# Building a Minibinder Against RNA 2',3'-Cyclic Phosphodiesterase

Our target was RNA 2',3'-cyclic phosphodiesterase from Mycoplasmatota.

Target sequence: MRLFIGVELAEDVKSILENYQNTLKQESYRGNYSRKENLHLTLFFIGETSADDLSLWEGIISDVAKRTSTFALELAGVNSFVRNRRHIVYVEVKKHKELLNLWDTLIKEINKRGINSQVGEYTSHITLAREAEFNKSFDEIKKGFVNLKLTSPVQDIILFESTRINGVLTYLPLKKEKLKLGE

Starting binder: NDELEDLYDDTLEAVLSGRSKLMVARQIKQMLEVVAKAKEDEKIVDRLMIIIEQMEKLGYIKPKKITEEEKTQAELAARLQAFVDEQERLAQ

Predicted complex (target, then binder):
């Protein structure tokens, strides 16, 4: 099973990001755009995992949820990782203290189980498209997204399976754990 | 190739989510096993370059100025394999 831990976006936020994708497509002559239902923020990549370890990861996110209050993500503009003309286009997510605290709490709970996670830097992002190629400079395209202040509530921490169902990339929520109500 | 596309995404996510050097190396090793069997392809080169760039920015490997001749699938895979070999050696 290919696993990761992440957070879902509000449905209205996903609809807005789908509109971002439609705007990008108008400037694009090719690309693989993420399905609306696949739009998410990854907190921690797990990777290939035995089904026997599923309860271990469910326990980790349960303990994280008990220690973390709800908050809001702040989504910023659009950016990309690029080589030659092939872009991975993403929405930038501001690394506010609440997001970093959630990530740090998750790393601590993972470490308590003896799963060594010597921590690199966390780069928060929401992927919109892969292999995207555009008819004009991406620096010009991204200017259309600079004035947007968009928030999405974080109410759950989720264990996802990344799988293909009939060839279609699908992120299945295997377990959702509710965060504490904000105080 | 869906398998290779998934391995690219997983590798990039491992790097961007702050996994340890050893765990990133394990993910890269899986990706490179499939890359080694693939025909030369400019899409593979571009994706390996993106992964290497993020690894340089995030401190997994030292930044390196490379020539256009070094931007081949074989050379980029070899650089990533060197990172894997180093992390496996350190884990012994």
């Amino acid at each position: 099973m290919r696993l990761f831990i992440g957070v879902e976006l509000a449905e209205d936020v996903k609809s807005i990001l789908e509109n971002y994708q439609n705007t990008l497509k108008q400037e694009s002559y090719r690309g693989n755009y993420s399905r609306k239902e696949n739009l998410h923020l990854t907190l921690f990549f797990i990777g290939e995992t035995s089904a026997d370890d599923l309860s271990l990861w469910e326990g980790i996110i349960s303990d994280v949820a008990k220690r973390t209050s709800t908050f809001a993500l702040e989504l910023a503009g659009v950016n990309s990782f690029v080589r030659n003309r092939r872009h991975i286009v993403y929405v930038e997510v501001k690394k506010h203290k609440e997001l970093l605290n959630l990530w740090d709490t998750l790393i601590k709970e993972i470490n308590k189980r003896g799963i060594n996670s010597q921590v690199g830097e966390y780069t928060s992002h929401i992927t919109l498209a892969r292999e995207a190629e555009f008819n004009k400079s991406f620096d010009e395209i991204k200017k259309g997204f600079v004035n947007l202040k968009l928030t999405s509530p974080v109410q759950d921490i989720i264990l996802f399976e990344s799988t293909r169902i009939n060839g279609v990339l699908t992120y299945l929520p295997l377990k959702k754990e509710k965060l504490k109500l904000g105080e | 190739n869906d398998e290779l596309e998934d391995l690219y995404d997983d590798t990039l996510e491992a790097v961007l989510s702050g996994r340890s050097k050893l765990m990133v190396a394990r993910q890269i090793k899986q990706m490179l096993e499939v890359v080694a069997k693939a025909k030369e392809d400019e899409k593979i080169v571009d994706r390996l370059m993106i992964i290497i760039e993020q690894m340089e920015k995030l401190g997994y490997i030292k930044p390196k100025k490379i020539t256009e001749e070094e931007k081949t699938q074989a050379e980029l895979a070899a650089r990533l394999q060197a990172f894997v070999d180093e992390q496996e050696r350190l884990a012994q």

Every structure here was computed, and every statement about binding is a prediction drawn from a modelled interface; nothing was measured.

## Helix 1 along the Phe44 strand

Trial 1 made D6N + L16N + S17T, all in the binder's helix 1. Binding to the target after these replacements was predicted to be greatly reduced, tentatively, so the starting design remained the running best. Asp6 had formed salt bridges with the target's Arg2 and Arg164; Asn6 kept only packing on Arg2 and a hydrogen bond to Arg164. Leu16 had packed on Phe81, Thr123 and His125, but Asn16 kept only His125, along with the backbone pairing to Thr123. Thr17 packed on Thr42, Leu43, Phe44 and Tyr122, though the backbone bond from position 17 to Trp103 was gone. A likely contributor was the polar Asn16, a poor match for Phe81.

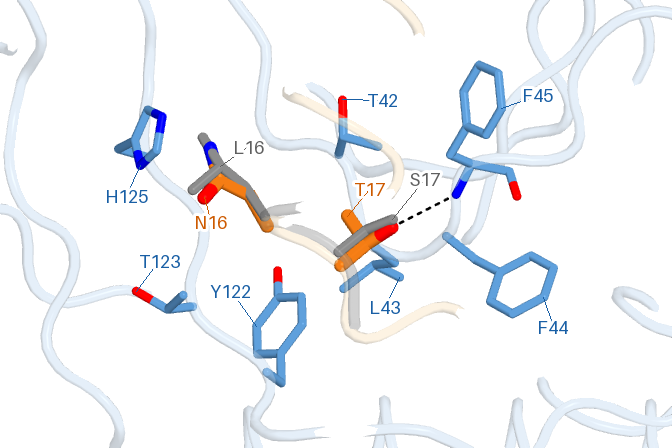
Close-up of S17T and L16N, with the old side chains in gray, the new ones in orange and the target's Thr42, Leu43, Phe44, Phe45, Tyr122, Thr123 and His125 in blue. The close-ups each come from a single predicted structure, whose polar contacts are dashed; the discussion ignores those that don't recur across predictions.

Trial 2 made S17T + K43A, the first in helix 1 and the second in helix 3. The predicted outcome of S17T + K43A was a gain in binding to the target, and this variant became the running best. Ser17 had packed on Phe44, and its side chain had hydrogen bonded to the backbone of Phe45. Thr17 kept both contacts, kept the backbone bond to Trp103, and added packing on Thr42, Leu43 and Tyr122. Ala43 still packed on Arg86, as Lys43 had, and nearby Glu42 gained a salt bridge with Arg85. Perhaps threonine's extra methyl group filled space beside Phe44 while a positive charge left the neighborhood of Arg86. The two replacements came together, so neither can claim the gain.

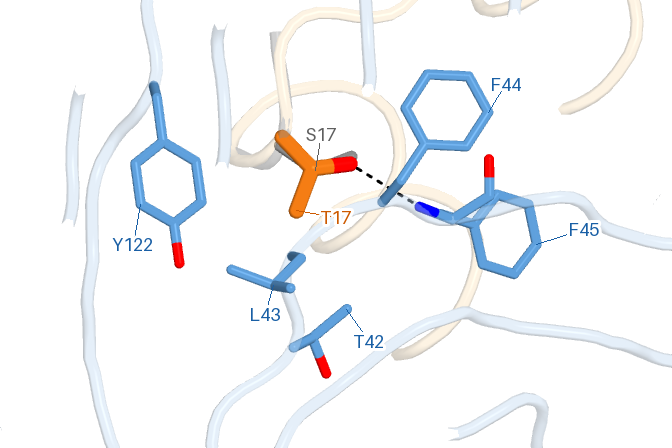
Close-up of S17T, with the target's Thr42, Leu43, Phe44, Phe45 and Tyr122.

Trial 3 made D2E + D6N + R19I, two near the start of helix 1 and one in the loop that follows it. Against the running best, this variant was predicted to lose on affinity, and it was set aside. Glu2 kept the packing and salt bridge that Asp2 had with Arg164. Asn6 again gave up its salt bridges, holding Arg2 by packing and Arg164 by a hydrogen bond. Arg19 had packed on Phe44 and hydrogen bonded to the backbone of Phe45 and Ile46; Ile19 kept only the packing. Isoleucine's side chain cannot hydrogen bond, which may have cost the design here, though D6N may also have mattered.

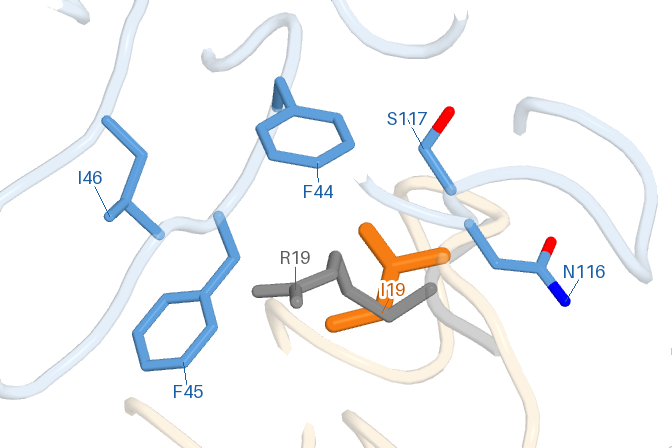
Close-up of R19I, with the target's Phe44, Phe45, Ile46, Asn116 and Ser117.

Trial 4 made T17F + D46E + M49E, one replacement in helix 1 and two in helix 3. The complex between the target and this variant was predicted to bind less tightly than the running best, which stayed in place. The whole binder shifted in the model. Phe17 left Thr17's neighbors and packed instead on Tyr90, Thr123 and His125. Asp46 had packed on Arg83, Asn84 and Arg86, with a salt bridge to Arg86; Glu46 kept only a hydrogen bond to Asn84. Met49 had packed on Arg83, while Glu49 made no lasting contact. Phenylalanine was probably too large for the space that threonine had occupied.

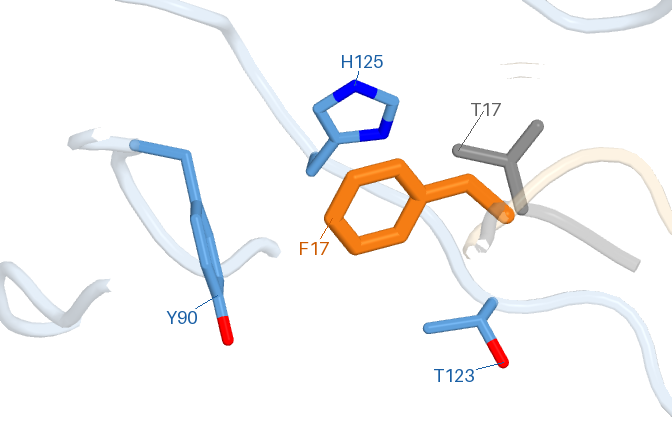
Close-up of T17F, with the old binder laid onto the new pose and the target's Tyr90, Thr123 and His125.

## The loop after helix 1, and the end of helix 3

Trial 5 made R19S + L58H + E75G, in the first loop, helix 3 and helix 4. R19S + L58H + E75G on the target: a probable improvement, by prediction, and the new running best. Ser19 kept the side-chain hydrogen bond to the backbone of Phe45 but lost Arg19's packing on Phe44. Met23, close by in helix 2, now packed on Phe44 and Ile46. Leu58 had packed on Glu121; His58 did so too, and added a hydrogen bond to Thr123 and a backbone bond to Gln118. Residue 75 touched nothing steadily before or after. Polar histidine plausibly suited Glu121 and Thr123 better than leucine did, but the trial cannot separate it from R19S.

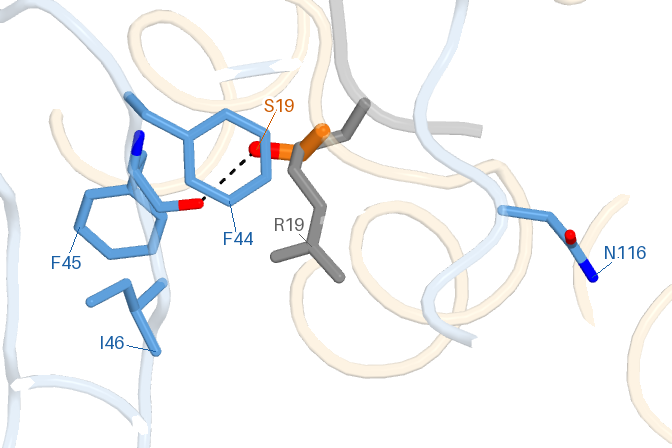
Close-up of R19S, with the target's Phe44, Phe45, Ile46 and Asn116.

Trial 6 made T17L + D46E, in helix 1 and helix 3. Binding to the target after T17L + D46E was predicted to be greatly reduced, tentatively, and the running best stood. Leu17 still packed on Thr42, Phe44, Phe45 and Tyr122, but the side-chain bond to the backbone of Phe45 and the backbone bond to Trp103 were both gone. Glu46 exchanged Asp46's salt bridge with Arg86 for one with Arg83. Leucine offers grease but no hydroxyl, and that missing hydrogen bond may explain part of the loss.

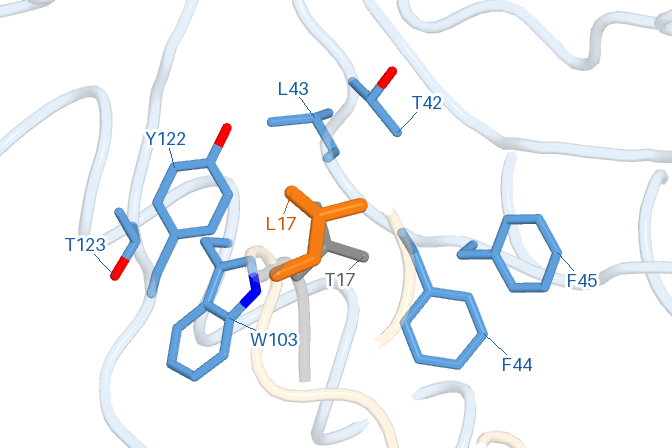
Close-up of T17L, with the target's Thr42, Leu43, Phe44, Phe45, Trp103, Tyr122 and Thr123.

Trial 7 made G18K + H58N, in the first loop and helix 3. The predicted outcome of G18K + H58N was no real change in binding to the target, and the running best was kept. Gly18 had only a backbone pairing with Gln118. Lys18 preserved it, packed on Trp103, Gln118, Gly120 and Glu121, and hydrogen bonded to the backbone of Val119. Asn58 kept the backbone bond to Gln118 but lost His58's contacts with Glu121 and Thr123. The new lysine contacts may have offset those losses.

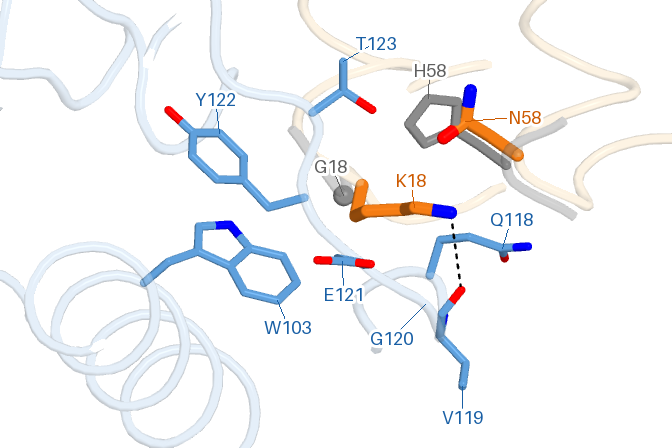
Close-up of G18K and H58N, with the target's Trp103, Gln118, Val119, Gly120, Glu121, Tyr122 and Thr123.

Trial 8 made T17I + K57Y, in helix 1 and helix 3. Against the running best, the T17I + K57Y variant was predicted to lose heavily on affinity, and it was not carried forward. Ile17 packed on Phe44, Phe45 and Tyr122, but both hydrogen bonds from position 17 disappeared, along with packing on Thr42 and Leu43. Lys57 had only brushed Glu121, and Tyr57 found no steady partner. Isoleucine is branched like threonine but has no hydroxyl, so the lost polar contact is again a reasonable suspect.

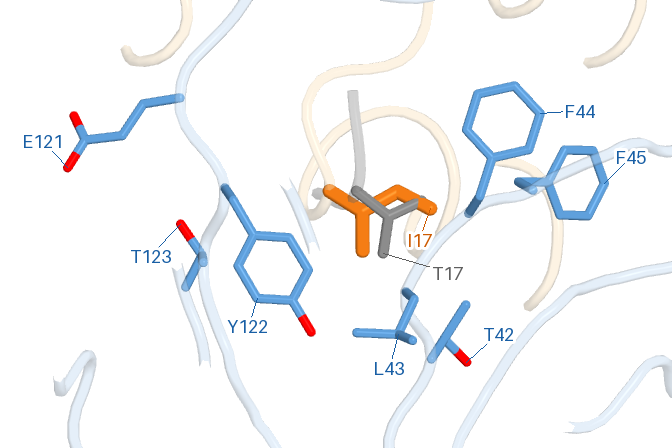
Close-up of T17I, with the target's Thr42, Leu43, Phe44, Phe45, Glu121, Tyr122 and Thr123.

## Helix 3 across Phe81 and the arginines

Trial 9 made I50W + H58R in helix 3, plus Y60L in the loop beyond. The complex between the target and this variant was predicted to bind less tightly than the running best, which was retained. Ile50 had packed on Phe81, Val82, Arg83 and Ile88; Trp50 kept Phe81 alone. Arg58 held the hydrogen bond to Thr123 but lost the packing on Glu121 and the backbone bond to Gln118. Leu60 packed on Gln118 just as Tyr60 had. Tryptophan's bulk probably fitted this patch less well than isoleucine.

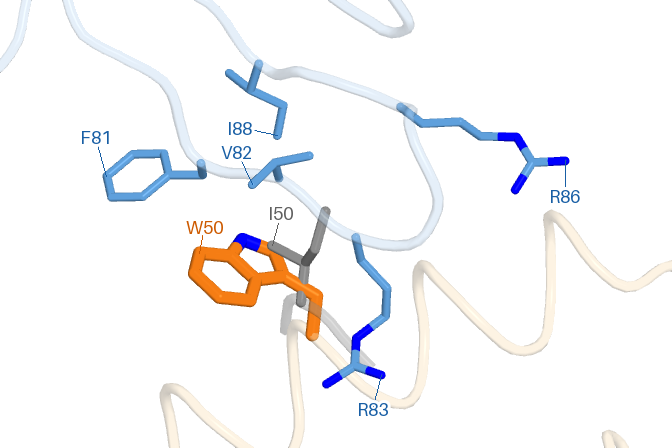
Close-up of I50W, with the target's Phe81, Val82, Arg83, Arg86 and Ile88.

Trial 10 made S19I + M49K, in the first loop and helix 3. S19I + M49K on the target: a probable impairment, by prediction, so the running best did not change. Ile19 packed on Phe44 and Phe45 but lost Ser19's hydrogen bond to the backbone of Phe45. Met23 also lost its packing on Trp57 and Ile115. Lys49 still packed on Arg83, as Met49 had, despite sharing its positive charge. The lost polar contact at position 19 may have outweighed the added packing.

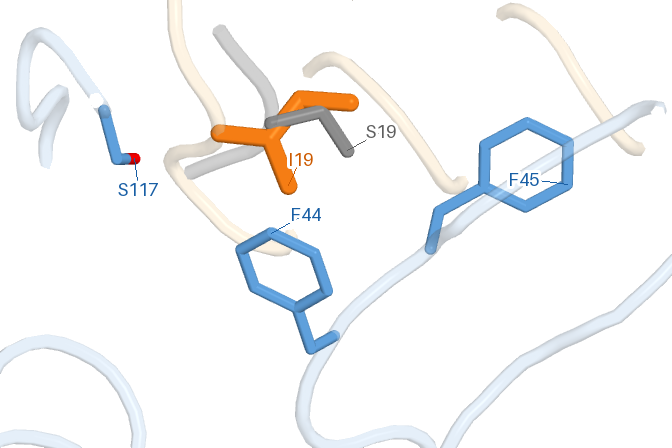
Close-up of S19I, with the target's Phe44, Phe45 and Ser117.

Trial 11 made D46N + M49R, both in helix 3. Binding to the target after D46N + M49R was predicted to be unchanged, tentatively, and the running best stayed. Asn46 packed on Arg83 but lost Asp46's salt bridge with Arg86 and its contacts with Asn84. Arg49 packed on Arg83, placing like charges close together. Glu42 gained a hydrogen bond to Asn84. On these contacts one might have expected a loss, and they do not explain the tie.

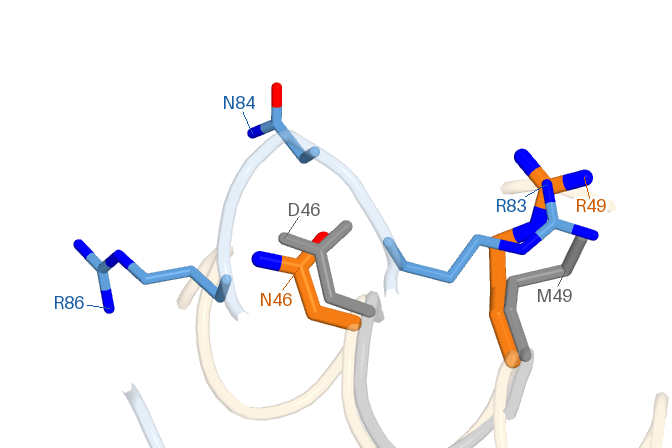
Close-up of D46N and M49R, with the target's Arg83, Asn84 and Arg86.

Trial 12 made K39P + E53D + T67S, in a loop, helix 3 and another loop. The predicted outcome of K39P + E53D + T67S was no real change in binding to the target, and the running best was kept. Asp53 formed the same salt bridge with Arg83 that Glu53 had. Positions 39 and 67 had no steady target contact before or after. Keeping the negative charge opposite Arg83 is consistent with the tie.

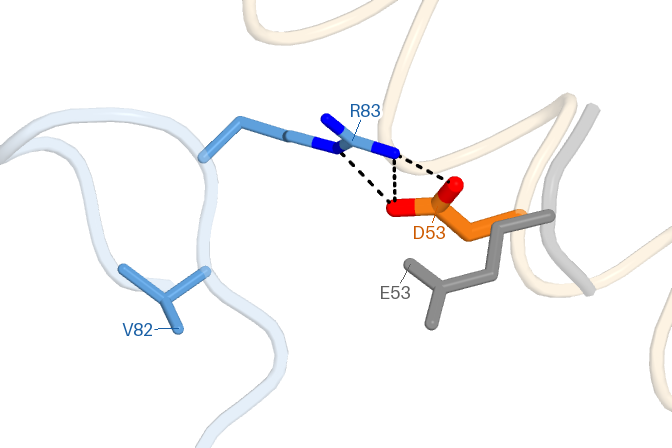
Close-up of E53D, with the target's Val82 and Arg83.

Trial 13 made D2Q + H58K, in helix 1 and helix 3. Against the running best, the D2Q + H58K variant was predicted to tie on affinity, and it was not adopted. Gln2 still packed on Arg164 but lost Asp2's salt bridge. Lys58 kept the hydrogen bond to Thr123 and added one to the backbone of Glu121, in place of His58's packing there. Lysine is polar too, which may be why it was tolerated at position 58.

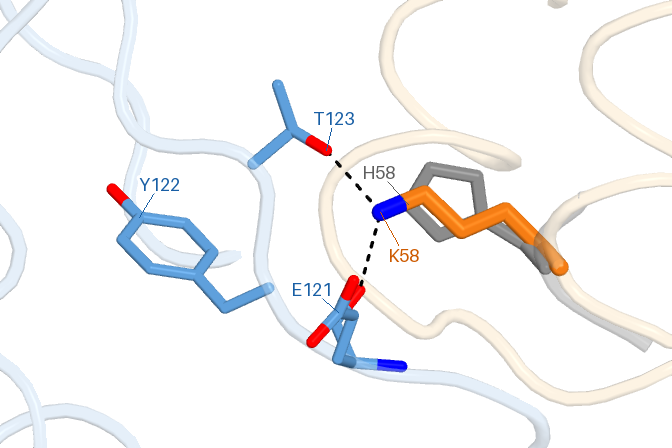
Close-up of H58K, with the target's Glu121, Tyr122 and Thr123.

Trial 14 made E42H + I50E, both in helix 3. The complex between the target and the E42H + I50E variant was predicted to bind less tightly than the running best, which held its place. Glu50 formed a salt bridge with Arg83, but Ile50's packing on Phe81, Val82 and Ile88 was lost. Residue 42 had only grazed Asn84 and Arg86, and His42 grazed Arg86 alone. A charge placed against a largely greasy patch probably cost more than the salt bridge returned.

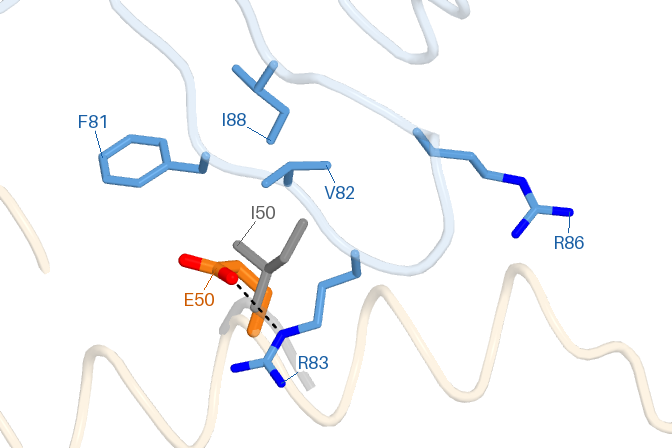
Close-up of I50E, with the target's Phe81, Val82, Arg83, Arg86 and Ile88.

## The charged start of helix 1 and its surroundings

Trial 15 made D6G + K21N + D46T, in helices 1, 2 and 3. D6G + K21N + D46T on the target: a probable impairment, by prediction, and the running best remained. Gly6 only grazed Arg2, where Asp6 had formed salt bridges with Arg2 and Arg164, and Asp2 lost its own contacts with Arg164. Residue 21 made only slight contact in either form. Thr46 kept its packing on Arg83 and Arg86 and a hydrogen bond to Asn84, without the salt bridge. Glycine has no side chain to hold Arg2, a plausible part of the loss.

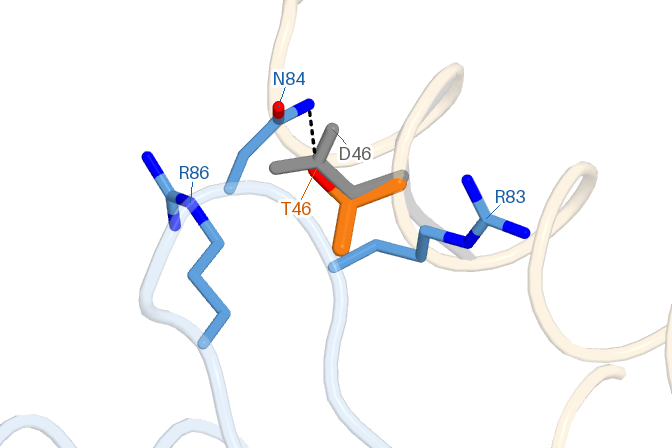
Close-up of D46T, with the target's Arg83, Asn84 and Arg86.

Trial 16 made D6W + D10W, both in helix 1. Binding to the target after D6W + D10W was predicted to be unchanged, tentatively, so the running best stayed. Both aspartates had formed salt bridges with Arg2. Trp6 packed on Arg2, Phe45 and Ser162, with a hydrogen bond to Ser162; Trp10 packed on Phe4, His40, Thr42, Phe45 and Tyr171. Broad aromatic packing may have made up for the lost charge pairs.

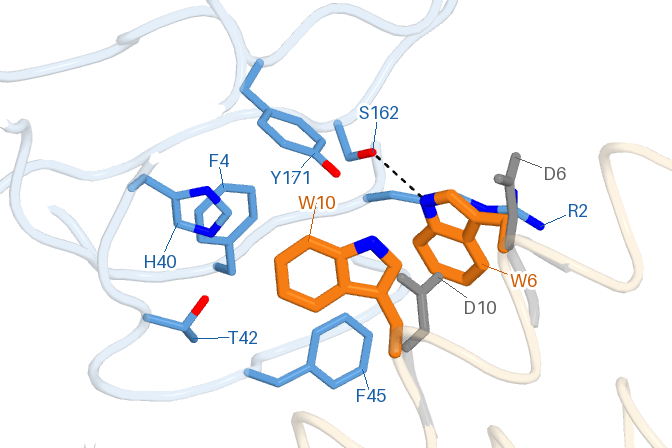
Close-up of D10W and D6W, with the target's Arg2, Phe4, His40, Thr42, Phe45, Ser162 and Tyr171.

Trial 17 made D6L + D46E + E53K, one in helix 1 and two in helix 3. The predicted outcome of D6L + D46E + E53K was no real change in binding to the target, and the running best was kept. Leu6 packed on Arg2 but gave up both salt bridges. Glu46 kept all of Asp46's contacts and added hydrogen bonds to the backbone of Arg85 and Arg86. Lys53 lost the salt bridge with Arg83, as its positive charge would suggest. The gains at position 46 may have balanced the losses elsewhere.

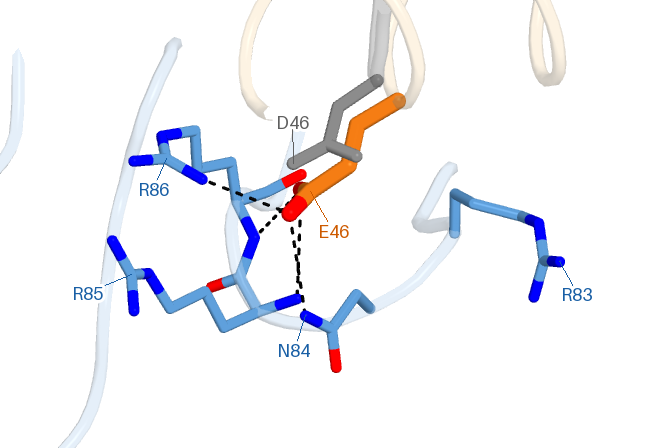
Close-up of D46E, with the target's Arg83, Asn84, Arg85 and Arg86.

Trial 18 made L16R + S19E + I50K, in helix 1, the first loop and helix 3. Against the running best, this variant was predicted to lose heavily on affinity, and it was rejected. Arg16 kept the backbone pairing with Thr123 and packing on His125 but lost Phe81. Glu19 kept the bond to the backbone of Phe45 and packed on Phe44 and Phe45. Lys50 packed on Phe81 and Arg83 and formed a salt bridge with Glu131, but lost Val82 and Ile88. Two charged side chains in place of greasy ones near Phe81 are the likeliest burden, though the trial does not separate them.

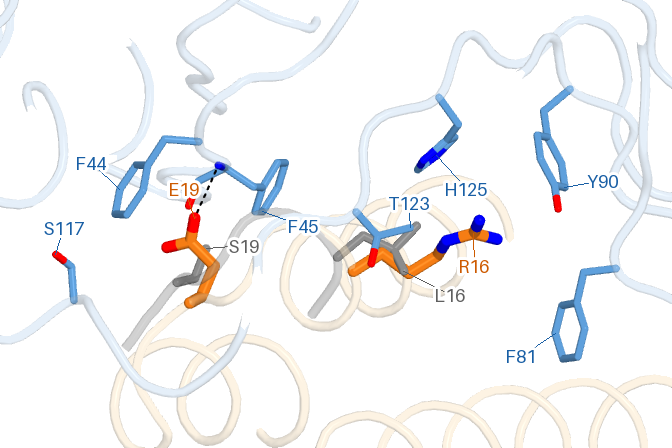
Close-up of L16R and S19E, with the target's Phe44, Phe45, Phe81, Tyr90, Ser117, Thr123 and His125.

The overall best was therefore the variant from trial 5, carrying S17T + R19S + K43A + L58H + E75G. It was predicted to bind far better than the starting design.

Final binder: NDELEDLYDDTLEAVLTGSSKLMVARQIKQMLEVVAKAKEDEAIVDRLMIIIEQMEKHGYIKPKKITEEEKTQAGLAARLQAFVDEQERLAQ

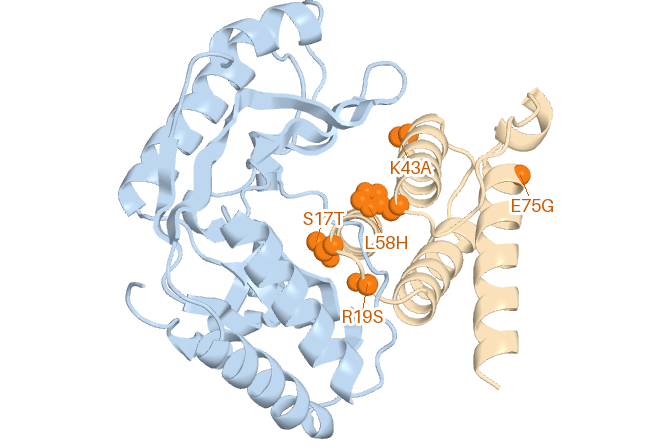
The whole final complex, with the target in pale blue, the binder in pale orange and the side chains that differ from the start as orange spheres.

## What this target wants from a binder

The predictions favor a small side chain with a hydroxyl at position 17, one that packs beside the target's Phe44 and Tyr122 and hydrogen bonds to the backbone of Phe45. Threonine did both. Phenylalanine, leucine and isoleucine all appeared in losing variants, though never alone. At position 19, serine kept a polar link to Phe45, and isoleucine lost ground both times it appeared. Glutamate kept that link too, but in a variant with other likely faults.

Around Phe81, the predictions favor greasy side chains of moderate size: leucine at 16 and isoleucine at 50. Every variant with a polar or charged residue at either position lost, as did the one with tryptophan at 50, always in company with other replacements.

Position 58 appears to want something polar near Glu121 and Thr123. Histidine arrived with a gain, and asparagine and lysine tied; arginine lost, but alongside I50W.

The target's arginines invite negative charge, yet no single salt bridge proved indispensable. Variants lacking the acid at 2, 6, 46 or 53 could still tie. Position 6 accepted tryptophan or leucine, while asparagine and glycine appeared only in losing combinations. Alanine at 43, next to Arg86, came with a gain it shared with S17T.

For a next design, then, the predictions favor protecting positions 16, 17, 19 and 50 first, and exploring 6, 46, 53 and 58 more freely. Replacements tested one at a time would settle much that these combinations leave open.